A helical minibinder against the conjugal transfer protein TrbM

The surface covered by the binder was a nonpolar patch formed by neighbouring helices, bordered by loops that offered hydrogen-bonding groups and by a few charged side chains. It belonged to TrbM from Limnohabitans, and the sequence used may be only one domain of that protein. The binder was a 64-residue minibinder with two helices. All structures and binding outcomes here were computed, and none was checked by experiment.

Target sequence: MFRKSLIIWTLGVTVLIPPAQAQAALDGDEKLACEALLCLAASTRPAECVPSIRKYFSISFRLFKDTLRGRLNFLNLCPVVTLPHMQSFKNALVNGAGRCDAASINQANYQGDMDSGFRVENVMPSYCVAYFGNGLVQSGAPVYVGEPQFGGHWVEAKDYAVALQEYTAMRARQAAQAVSADQP

Starting binder sequence: MSREEIEDREEEKKEEMLEELKEMAEELKKKGDEKKAKIFEEMAKLMEDIIKHHREMRRRRRRR

The two are predicted to dock like this:
């Protein structure tokens, strides 16, 4: 009775071998590509997203068209992209992810020179229109505050009320200064 | 749109994605494609963690 129980316990340890096979099926860039598809679309990201996001944005070449192609090829490693609605989602991510937060749009829309002055245009880039227009993208679009000729800029939707108050106060100070400068 | 409406819509989209991943995993199991089915199961697990994280961030915000 005692001896057969010891033999059963030692044989039970060998049942753990199958997990190594599952780990081998899940390693490499295929897994990272699948995780990146979900993580790039997320409005808030748990720590489990860090490896896939880091891998995705590490794909960078001197010509931006080559960067887009490299990132597209990476996401194509995930079998989920063979589904029809996933093709448009994948394309929206490659063109828009990392480029459509308020700071990125402000940078992309920044224009002018020292002679004509600098401004941020209030027309959303087309790749961001496509990005936020995709039904699977989970973040909200930034919102423009003010007018381009008067220091307007993009902010995240959650920050709009505060940004509008700050912009209005700045405009009021500018109006007061313009009146003072016209006084003899 | 209010922040609550935005977050509700975002949560609904996450839940729809989760259900689709589970359905695709089951379809692939029925077709005998165990490798692809496993991948979709793992994506579903990550999507659950994303949803949990989203809900935790909403809960912390409401407590203020």
């Amino acid at each position: 009775m005692f001896r057969k129980s010891l033999i059963i316990w030692t044989l039970g340890v060998t049942v753990l071998i199958p997990p190594a096979q599952a780990q081998a099926a899940l390693d490499g860039d295929e897994k990272l590509a699948c995780e990146a598809l979900l993580c790039l679309a997320a409005s808030t990201r748990p720590a489990e997203c860090v490896p896939s996001i880091r891998k995705y944005f590490s794909i960078s070449f001197r010509l931006f068209k080559d960067t887009l192609r490299g990132r597209l090829n990476f996401l194509n490693l995930c079998p989920v992209v063979t589904l029809p609605h996933m093709q448009s989602f994948k394309n929206a991510l490659v063109n828009g992810a990392g480029r459509c937060d308020a700071a990125s749009i402000n940078q992309a829309n920044y224009q002018g020179d020292m002679d004509s002055g600098f401004r941020v245009e209030n027309v959303m880039p087309s790749y961001c229109v496509a990005y936020f227009g995709n039904g699977l993208v989970q973040s909200g679009a930034p919102v423009y505050v003010g007018e381009p000729q008067f220091g307007g800029h993009w902010v995240e939707a959650k920050d709009y009320a505060v940004a509008l108050q700050e912009y209005t106060a700045m405009r009021a100070r500018q109006a007061a200064q313009a009146v003072s400068a016209d006084q003899p | 749109m209010s922040r609550e409406e935005i977050e509700d819509r975002e949560e609904e989209k996450k839940e729809e994605m989760l259900e689709e991943l589970k359905e695709m995993a089951e379809e692939l199991k029925k077709k005998g494609d165990e490798k692809k089915a496993k991948i979709f199961e793992e994506m579903a697990k990550l999507m659950e963690d994303i949803i949990k994280h989203h809900r935790e961030m909403r809960r912390r915000r409401r407590r203020r």

In the starting model, binder M17, L21, M43, L46, M47 and I50 gathered around target L38. The binder's first helix also ran past target H85, the loop around Q138, and A157 and K158. Its second helix reached from target P79 and V80 to the loop carrying T44, R45 and P46. At each step, a script made substitutions in the best design so far, called the reference, and the variant was compared with that design.

1. A quick pass on K14R, M43L and I50L together suggested a large loss of predicted binding. Binder K14 had hydrogen-bonded to target S43 and lain against Q138. Binder M43 had touched target C34, L38, C78 and V80, while binder I50 had met target L38, P46 and C49. The variant could not be placed reliably, so there were no new contacts to inspect. Each substitution kept its chemical class but changed shape, which may matter on a closely fitted surface, though none could be blamed individually. The starting design remained the reference.

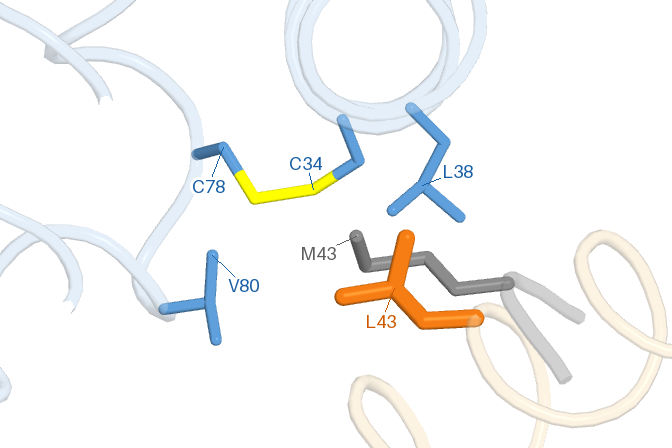
Binder M43L near target C34, L38, C78 and V80, with the old side chain in gray, the new one in orange and target residues in blue. These views use one predicted model apiece and draw its polar contacts as dashes; only those that persist from model to model count as bonds in the text.

2. Given I6S and K36E, the variant was expected to fall far short of the reference in binding. Binder I6, in the first helix, had rested on target A157, and binder K36, in the second, on target P79. No dependable complex emerged. Serine offers little nonpolar surface, and glutamate shortens the side chain while reversing its charge. Either could have loosened the fit, and both were discarded.

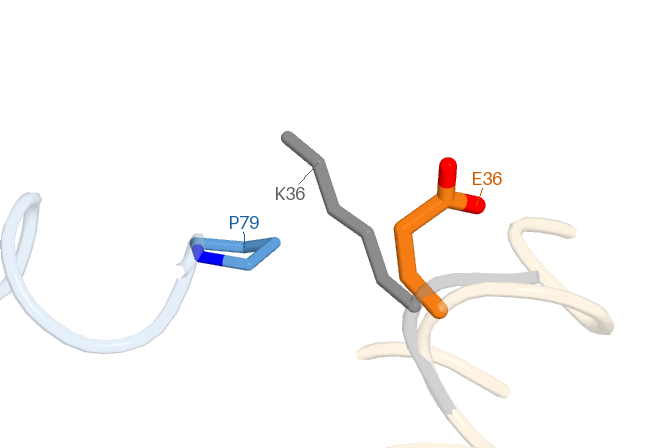
Binder K36E beside target P79, with the variant laid onto the earlier design's pose.

3. The predicted affinity of the E10H and I39Y variant came out far behind that of the reference. Binder E10 had hydrogen-bonded to target S43 and the backbone of G140, and binder I39 had sat against target P79. Again the binder's position was uncertain. Histidine may have been a poor replacement for the carboxylate, or tyrosine too bulky beside the proline. The pair was dropped without separating those possibilities.

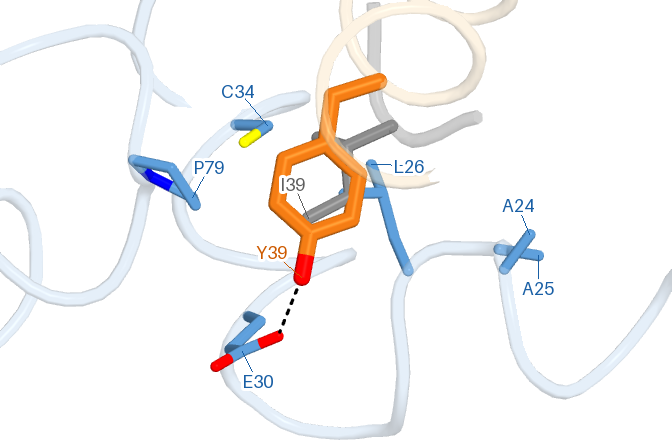
Binder I39Y among target A24, A25, L26, E30, C34 and P79.

4. On its own, L46V seemed to hurt predicted binding severely. Binder L46, in the second helix, had lain across target E35 and L38, and with valine there the model found no convincing arrangement. Valine is still nonpolar, but it is shorter and its branching near the backbone suits a helix less well. Lost reach toward target L38 was a plausible cause. The leucine stayed.

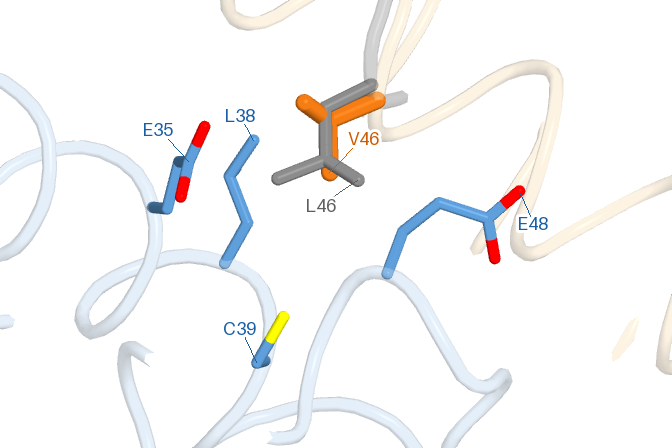
Binder L46V with target E35, L38, C39 and E48.

5. With M17F, the variant was expected to surpass the reference in binding. Binder M17, in the first helix, had contacted target L38, F89 and L136. The phenylalanine kept L38 and L136 and touched M86 in place of F89. Elsewhere, the backbone of binder I6 gained a hydrogen bond to target S139, while binder K13 lost its bond to the target V137 backbone and binder K14 let go of target S43 and Q138. A gain despite those losses suggested that a broad, rigid ring filled this hydrophobic site better than methionine. This variant became the reference.

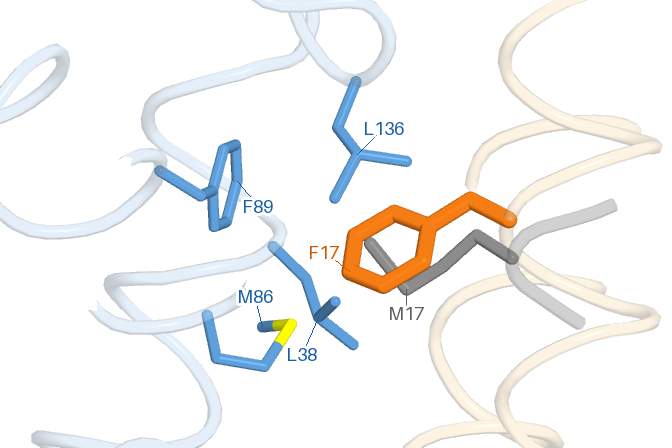
Binder M17F among target L38, M86, F89 and L136.

6. For F40Y, modelled affinity came out far behind the reference. Both rings, at this site in the binder's second helix, touched target V80, and the only contact lost was the distant hydrogen bond between the binder I6 backbone and target S139. That hardly explained so large a drop. The added hydroxyl may have been hard to accommodate in nonpolar surroundings, and phenylalanine was retained.

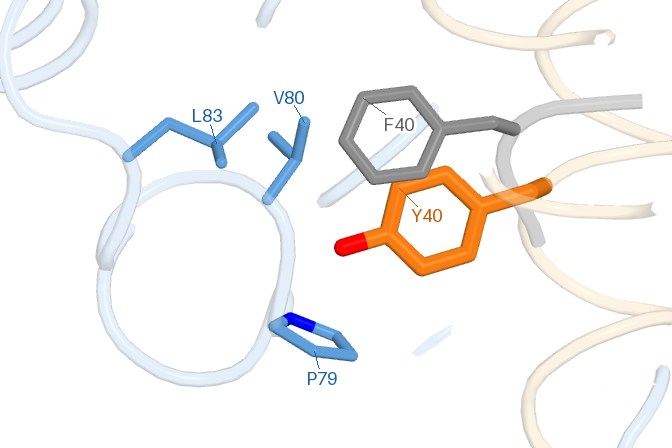
Binder F40Y beside target P79, V80 and L83.

7. A look at L46N pointed to much weaker predicted binding. The contacts of binder L46 with target E35 and L38 gave way to a complex too uncertain to interpret. Asparagine is polar and valine is not, but both are shorter than leucine and less favorable in a helix. Taken with step 4, this suggested that the site needed leucine's reach, its support for the helix, or both. The reference was unchanged.

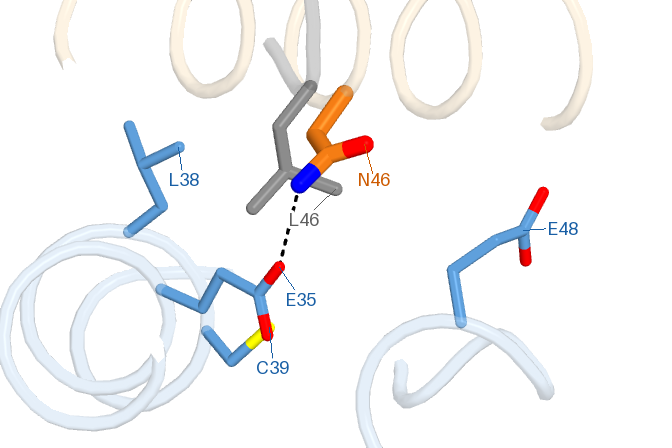
Binder L46N with target E35, L38, C39 and E48.

8. Given R9E, E10D and L21R, the variant was expected to bind far less well than the reference. All lay in the binder's first helix, where R9 had only grazed target S139, E10 had hydrogen-bonded to target S43 and leaned on Q138, and L21 had brushed target L38. No reliable placement was found. Aspartate might have been too short to reach the serine, and arginine would have brought charge close to the hydrophobic patch. Their effects could not be separated from the charge reversal at binder position 9, and none was kept.

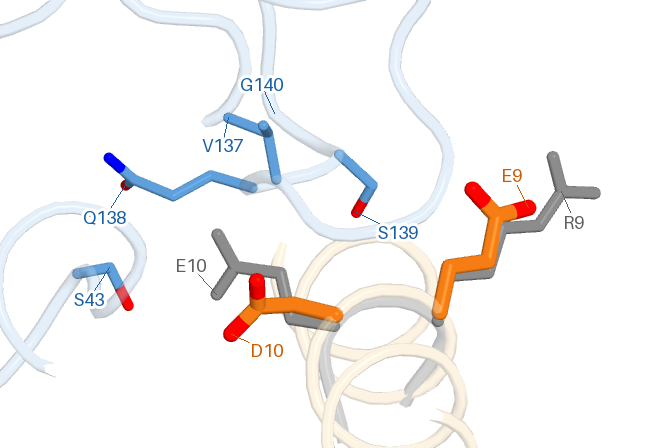
Binder E10D and R9E near target S43, V137, Q138, S139 and G140, with the variant laid onto the earlier design's pose.

9. The computed affinity of the R3Y, I6Y and E42V variant fell well behind the reference, by a large margin. Near the binder's amino terminus, Y3 still touched target K158 and Y6 still touched target A157, but the backbone hydrogen bond to target S139 disappeared. Binder V42 reached target L26, where the glutamate had had no steady partner. Binder E10 gained a bond to the target G140 backbone, and binder K14 recovered target S43 and Q138. Meanwhile binder F17 lost target M86 and binder M43 lost target C78. The tyrosines may have shifted the binder, but this mixed exchange did not clearly explain the result. The variant was set aside.

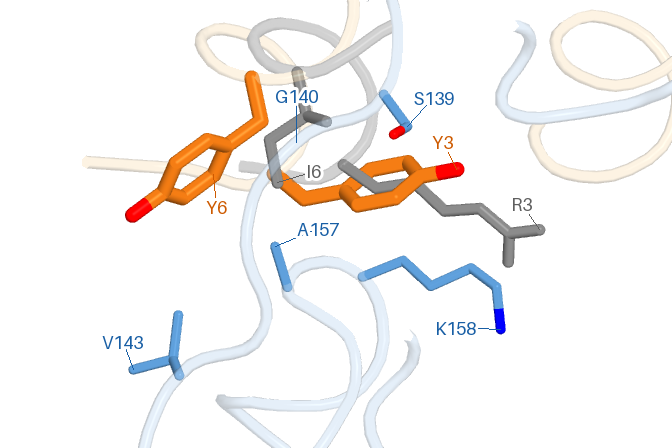
Binder I6Y and R3Y near target S139, G140, V143, A157 and K158.

10. On a quick pass, M47Q seemed to help predicted binding. Binder M47, in the second helix, had pressed against target L38, whereas glutamine made only glancing contact with L38 and Q138. Binder K13 and K14 now both lay against target Q138, and K14 hydrogen-bonded to target S43. The binder I6 bond to target S139 was lost, as were the contacts of binder F17 with target M86 and binder M24 with target L83. An amide may have suited this border between the nonpolar patch and a polar loop, letting nearby residues settle. M47Q joined M17F in the new reference.

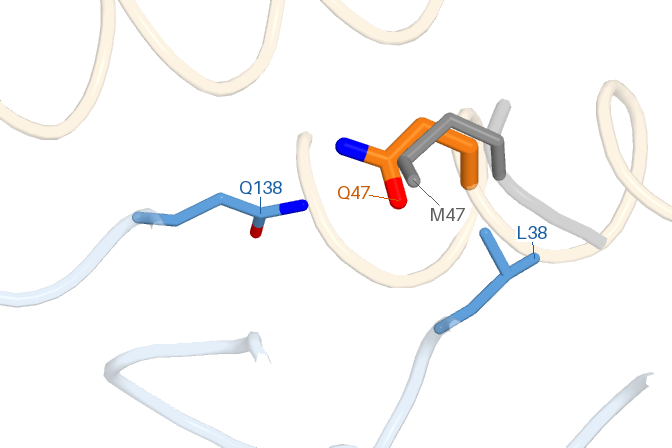
Binder M47Q with target L38 and Q138.

11. With K36Q, the variant was expected to fall short of the reference in binding. The binder's glutamine touched target P79, just as the lysine had. Binder E20 gained contact with target H85, while binder M24 lost H85 and binder I39 lost target V80. The cost may therefore have come from small shifts among neighbours, since the contact at position 36 itself did not explain it. The reference stood.

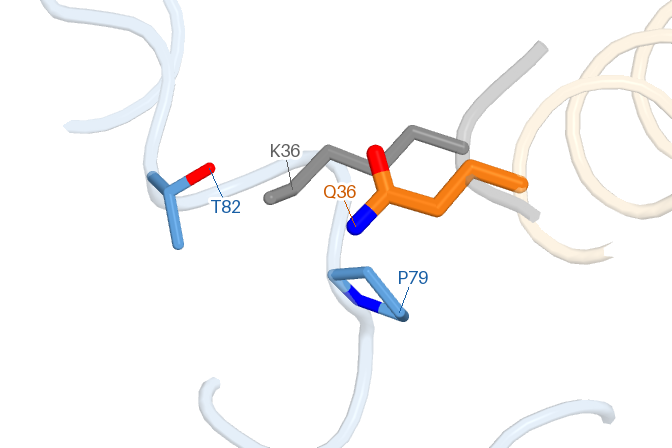
Binder K36Q beside target P79 and T82.

12. The predicted affinity of the D49K variant came out about even with the reference. Binder D49, in the second helix, had been close to the like charge of target E48. Lysine removed that pairing and lay against E48, but no salt bridge appeared. Perhaps water screened these charges enough that the repulsion had cost little. The substitution was not carried forward.

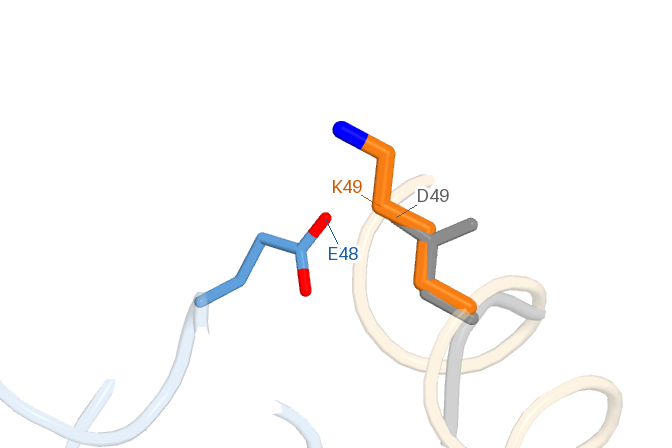
Binder D49K beside target E48.

13. Taken together, K14S, K36Q and E42F seemed to improve predicted binding. Binder S14 hydrogen-bonded to target Q138 and stayed against it, replacing the lysine's bond to target S43, and binder E10 now rested on S43. Binder Q36 only skimmed target P79. Binder E42, which in this reference had hydrogen-bonded to the target A25 backbone, gave way to a ring lying against target L26, K31 and E35. Covering that leucine and the aliphatic stems of the charged residues was a plausible source of the gain, as was the serine's new bond. Neither was isolated, and K36Q alone had been unfavorable. All three entered the reference.

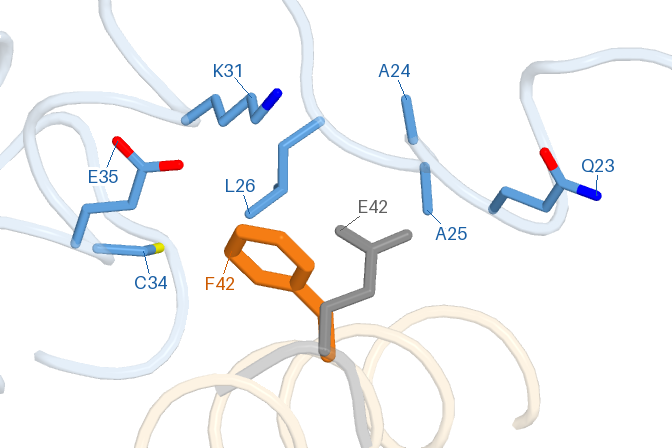
Binder E42F with target Q23, A24, A25, L26, K31, C34 and E35.

14. Given R3D, I50T and H53T, the variant was expected to bind far more weakly than the reference. Binder R3 had touched target K158 despite their like charges. Binder I50 had nestled among target L38, A42, P46 and C49, and binder H53 had covered target T44, R45 and P46, hydrogen-bonding to the R45 backbone. The variant had no trustworthy position on the target. Aspartate looked complementary to the target lysine, but the smaller threonines may have removed too much of the grip on the loop. All three were rejected, with their individual effects unresolved.

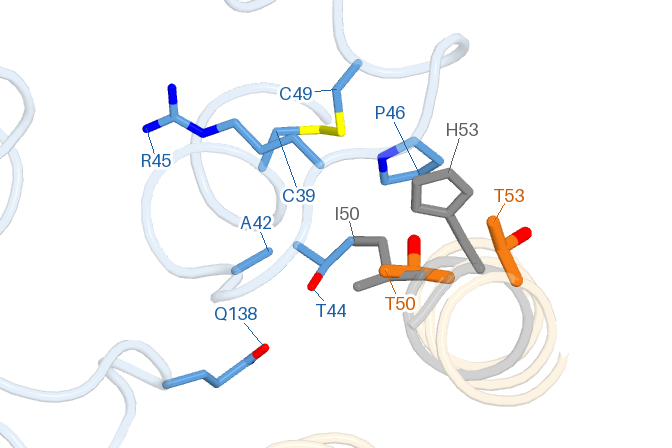
Binder I50T and H53T near target C39, A42, T44, R45, P46, C49 and Q138.

15. Set against the reference, the modelled affinity of the M24I variant came out behind. Both side chains, at this site in the binder's first helix, touched target L83, so the contacts left the decline unexplained. Isoleucine may have adapted less easily than flexible, unbranched methionine, which was kept.

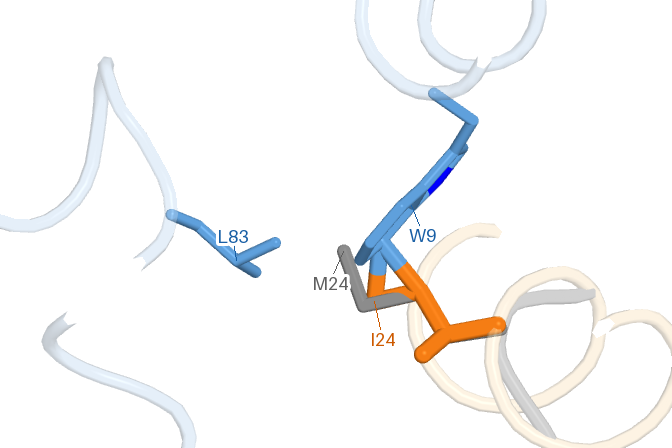
Binder M24I with target W9 and L83, with the old binder laid onto the new pose.

16. A quick pass on E20Y and I39A suggested stronger predicted binding. Binder E20 had touched and hydrogen-bonded to target H85. Tyrosine gave up the bond but spread across both H85 and M86. Binder A39 kept the isoleucine's contacts with target L26 and P79, and binder K35, a turn away, gained target A24 and L26 and a salt bridge with target E30. The ring may have added useful coverage, and the alanine may have let the second helix sit closer, though neither was tested alone. Both were carried forward.

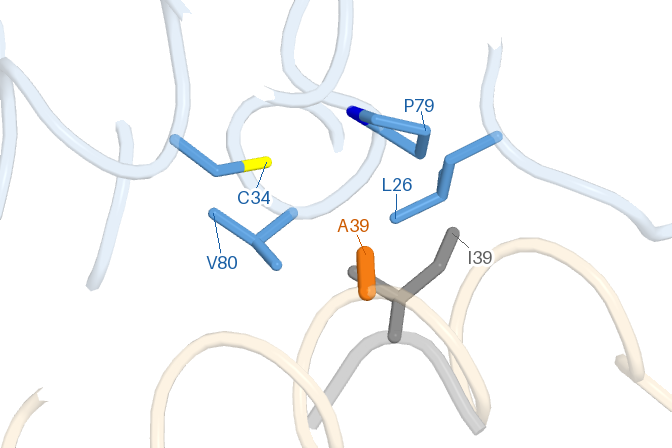
Binder I39A among target L26, C34, P79 and V80.

The design from step 16 was the best overall, carrying K14S, M17F, E20Y, K36Q, I39A, E42F and M47Q. It was predicted to bind far better than the starting design, and its interface was modelled with confidence.

Final binder sequence: MSREEIEDREEEKSEEFLEYLKEMAEELKKKGDEKQAKAFEFMAKLQEDIIKHHREMRRRRRRR

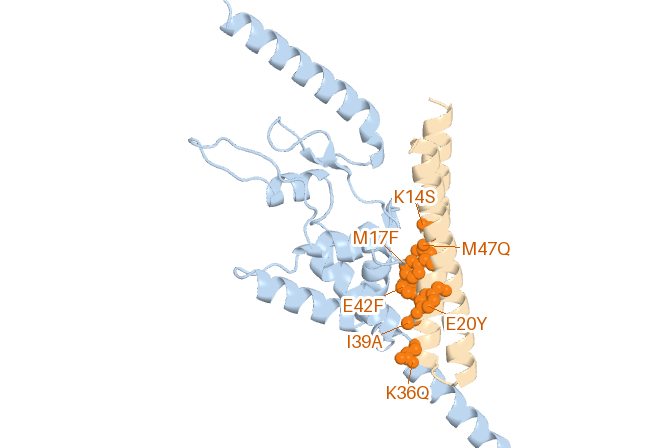
The whole final complex, with the target in pale blue, the binder in pale orange and the side chains that differ from the start as orange spheres.

The predictions favored a binder that enclosed target L38 with well-fitted nonpolar side chains at binder positions 17, 43, 46 and 50, with F40 against target V80, L83 and M86 nearby. Single substitutions gave the firmest guidance: phenylalanine at binder 17 and 40, leucine at 46, methionine at 24, and glutamine at 47, on the polar border. Combined substitutions gave more tentative support to aromatic rings at binder 20 and 42, alanine at 39 and serine at 14 facing target Q138. Binder E10 by target S43 and binder H53 on the target R45 loop persisted throughout, although their importance was never isolated.

The predictions argued against shortening binder L46, adding a hydroxyl to F40 or replacing M24 with isoleucine. Binder Q36 was part of the final design but unfavorable when introduced alone, and reversing the binder's charge opposite target E48 brought no clear benefit. Overall, the modelled target favored close nonpolar fit at the center and polar partners along its loops, and even conservative substitutions could upset that fit.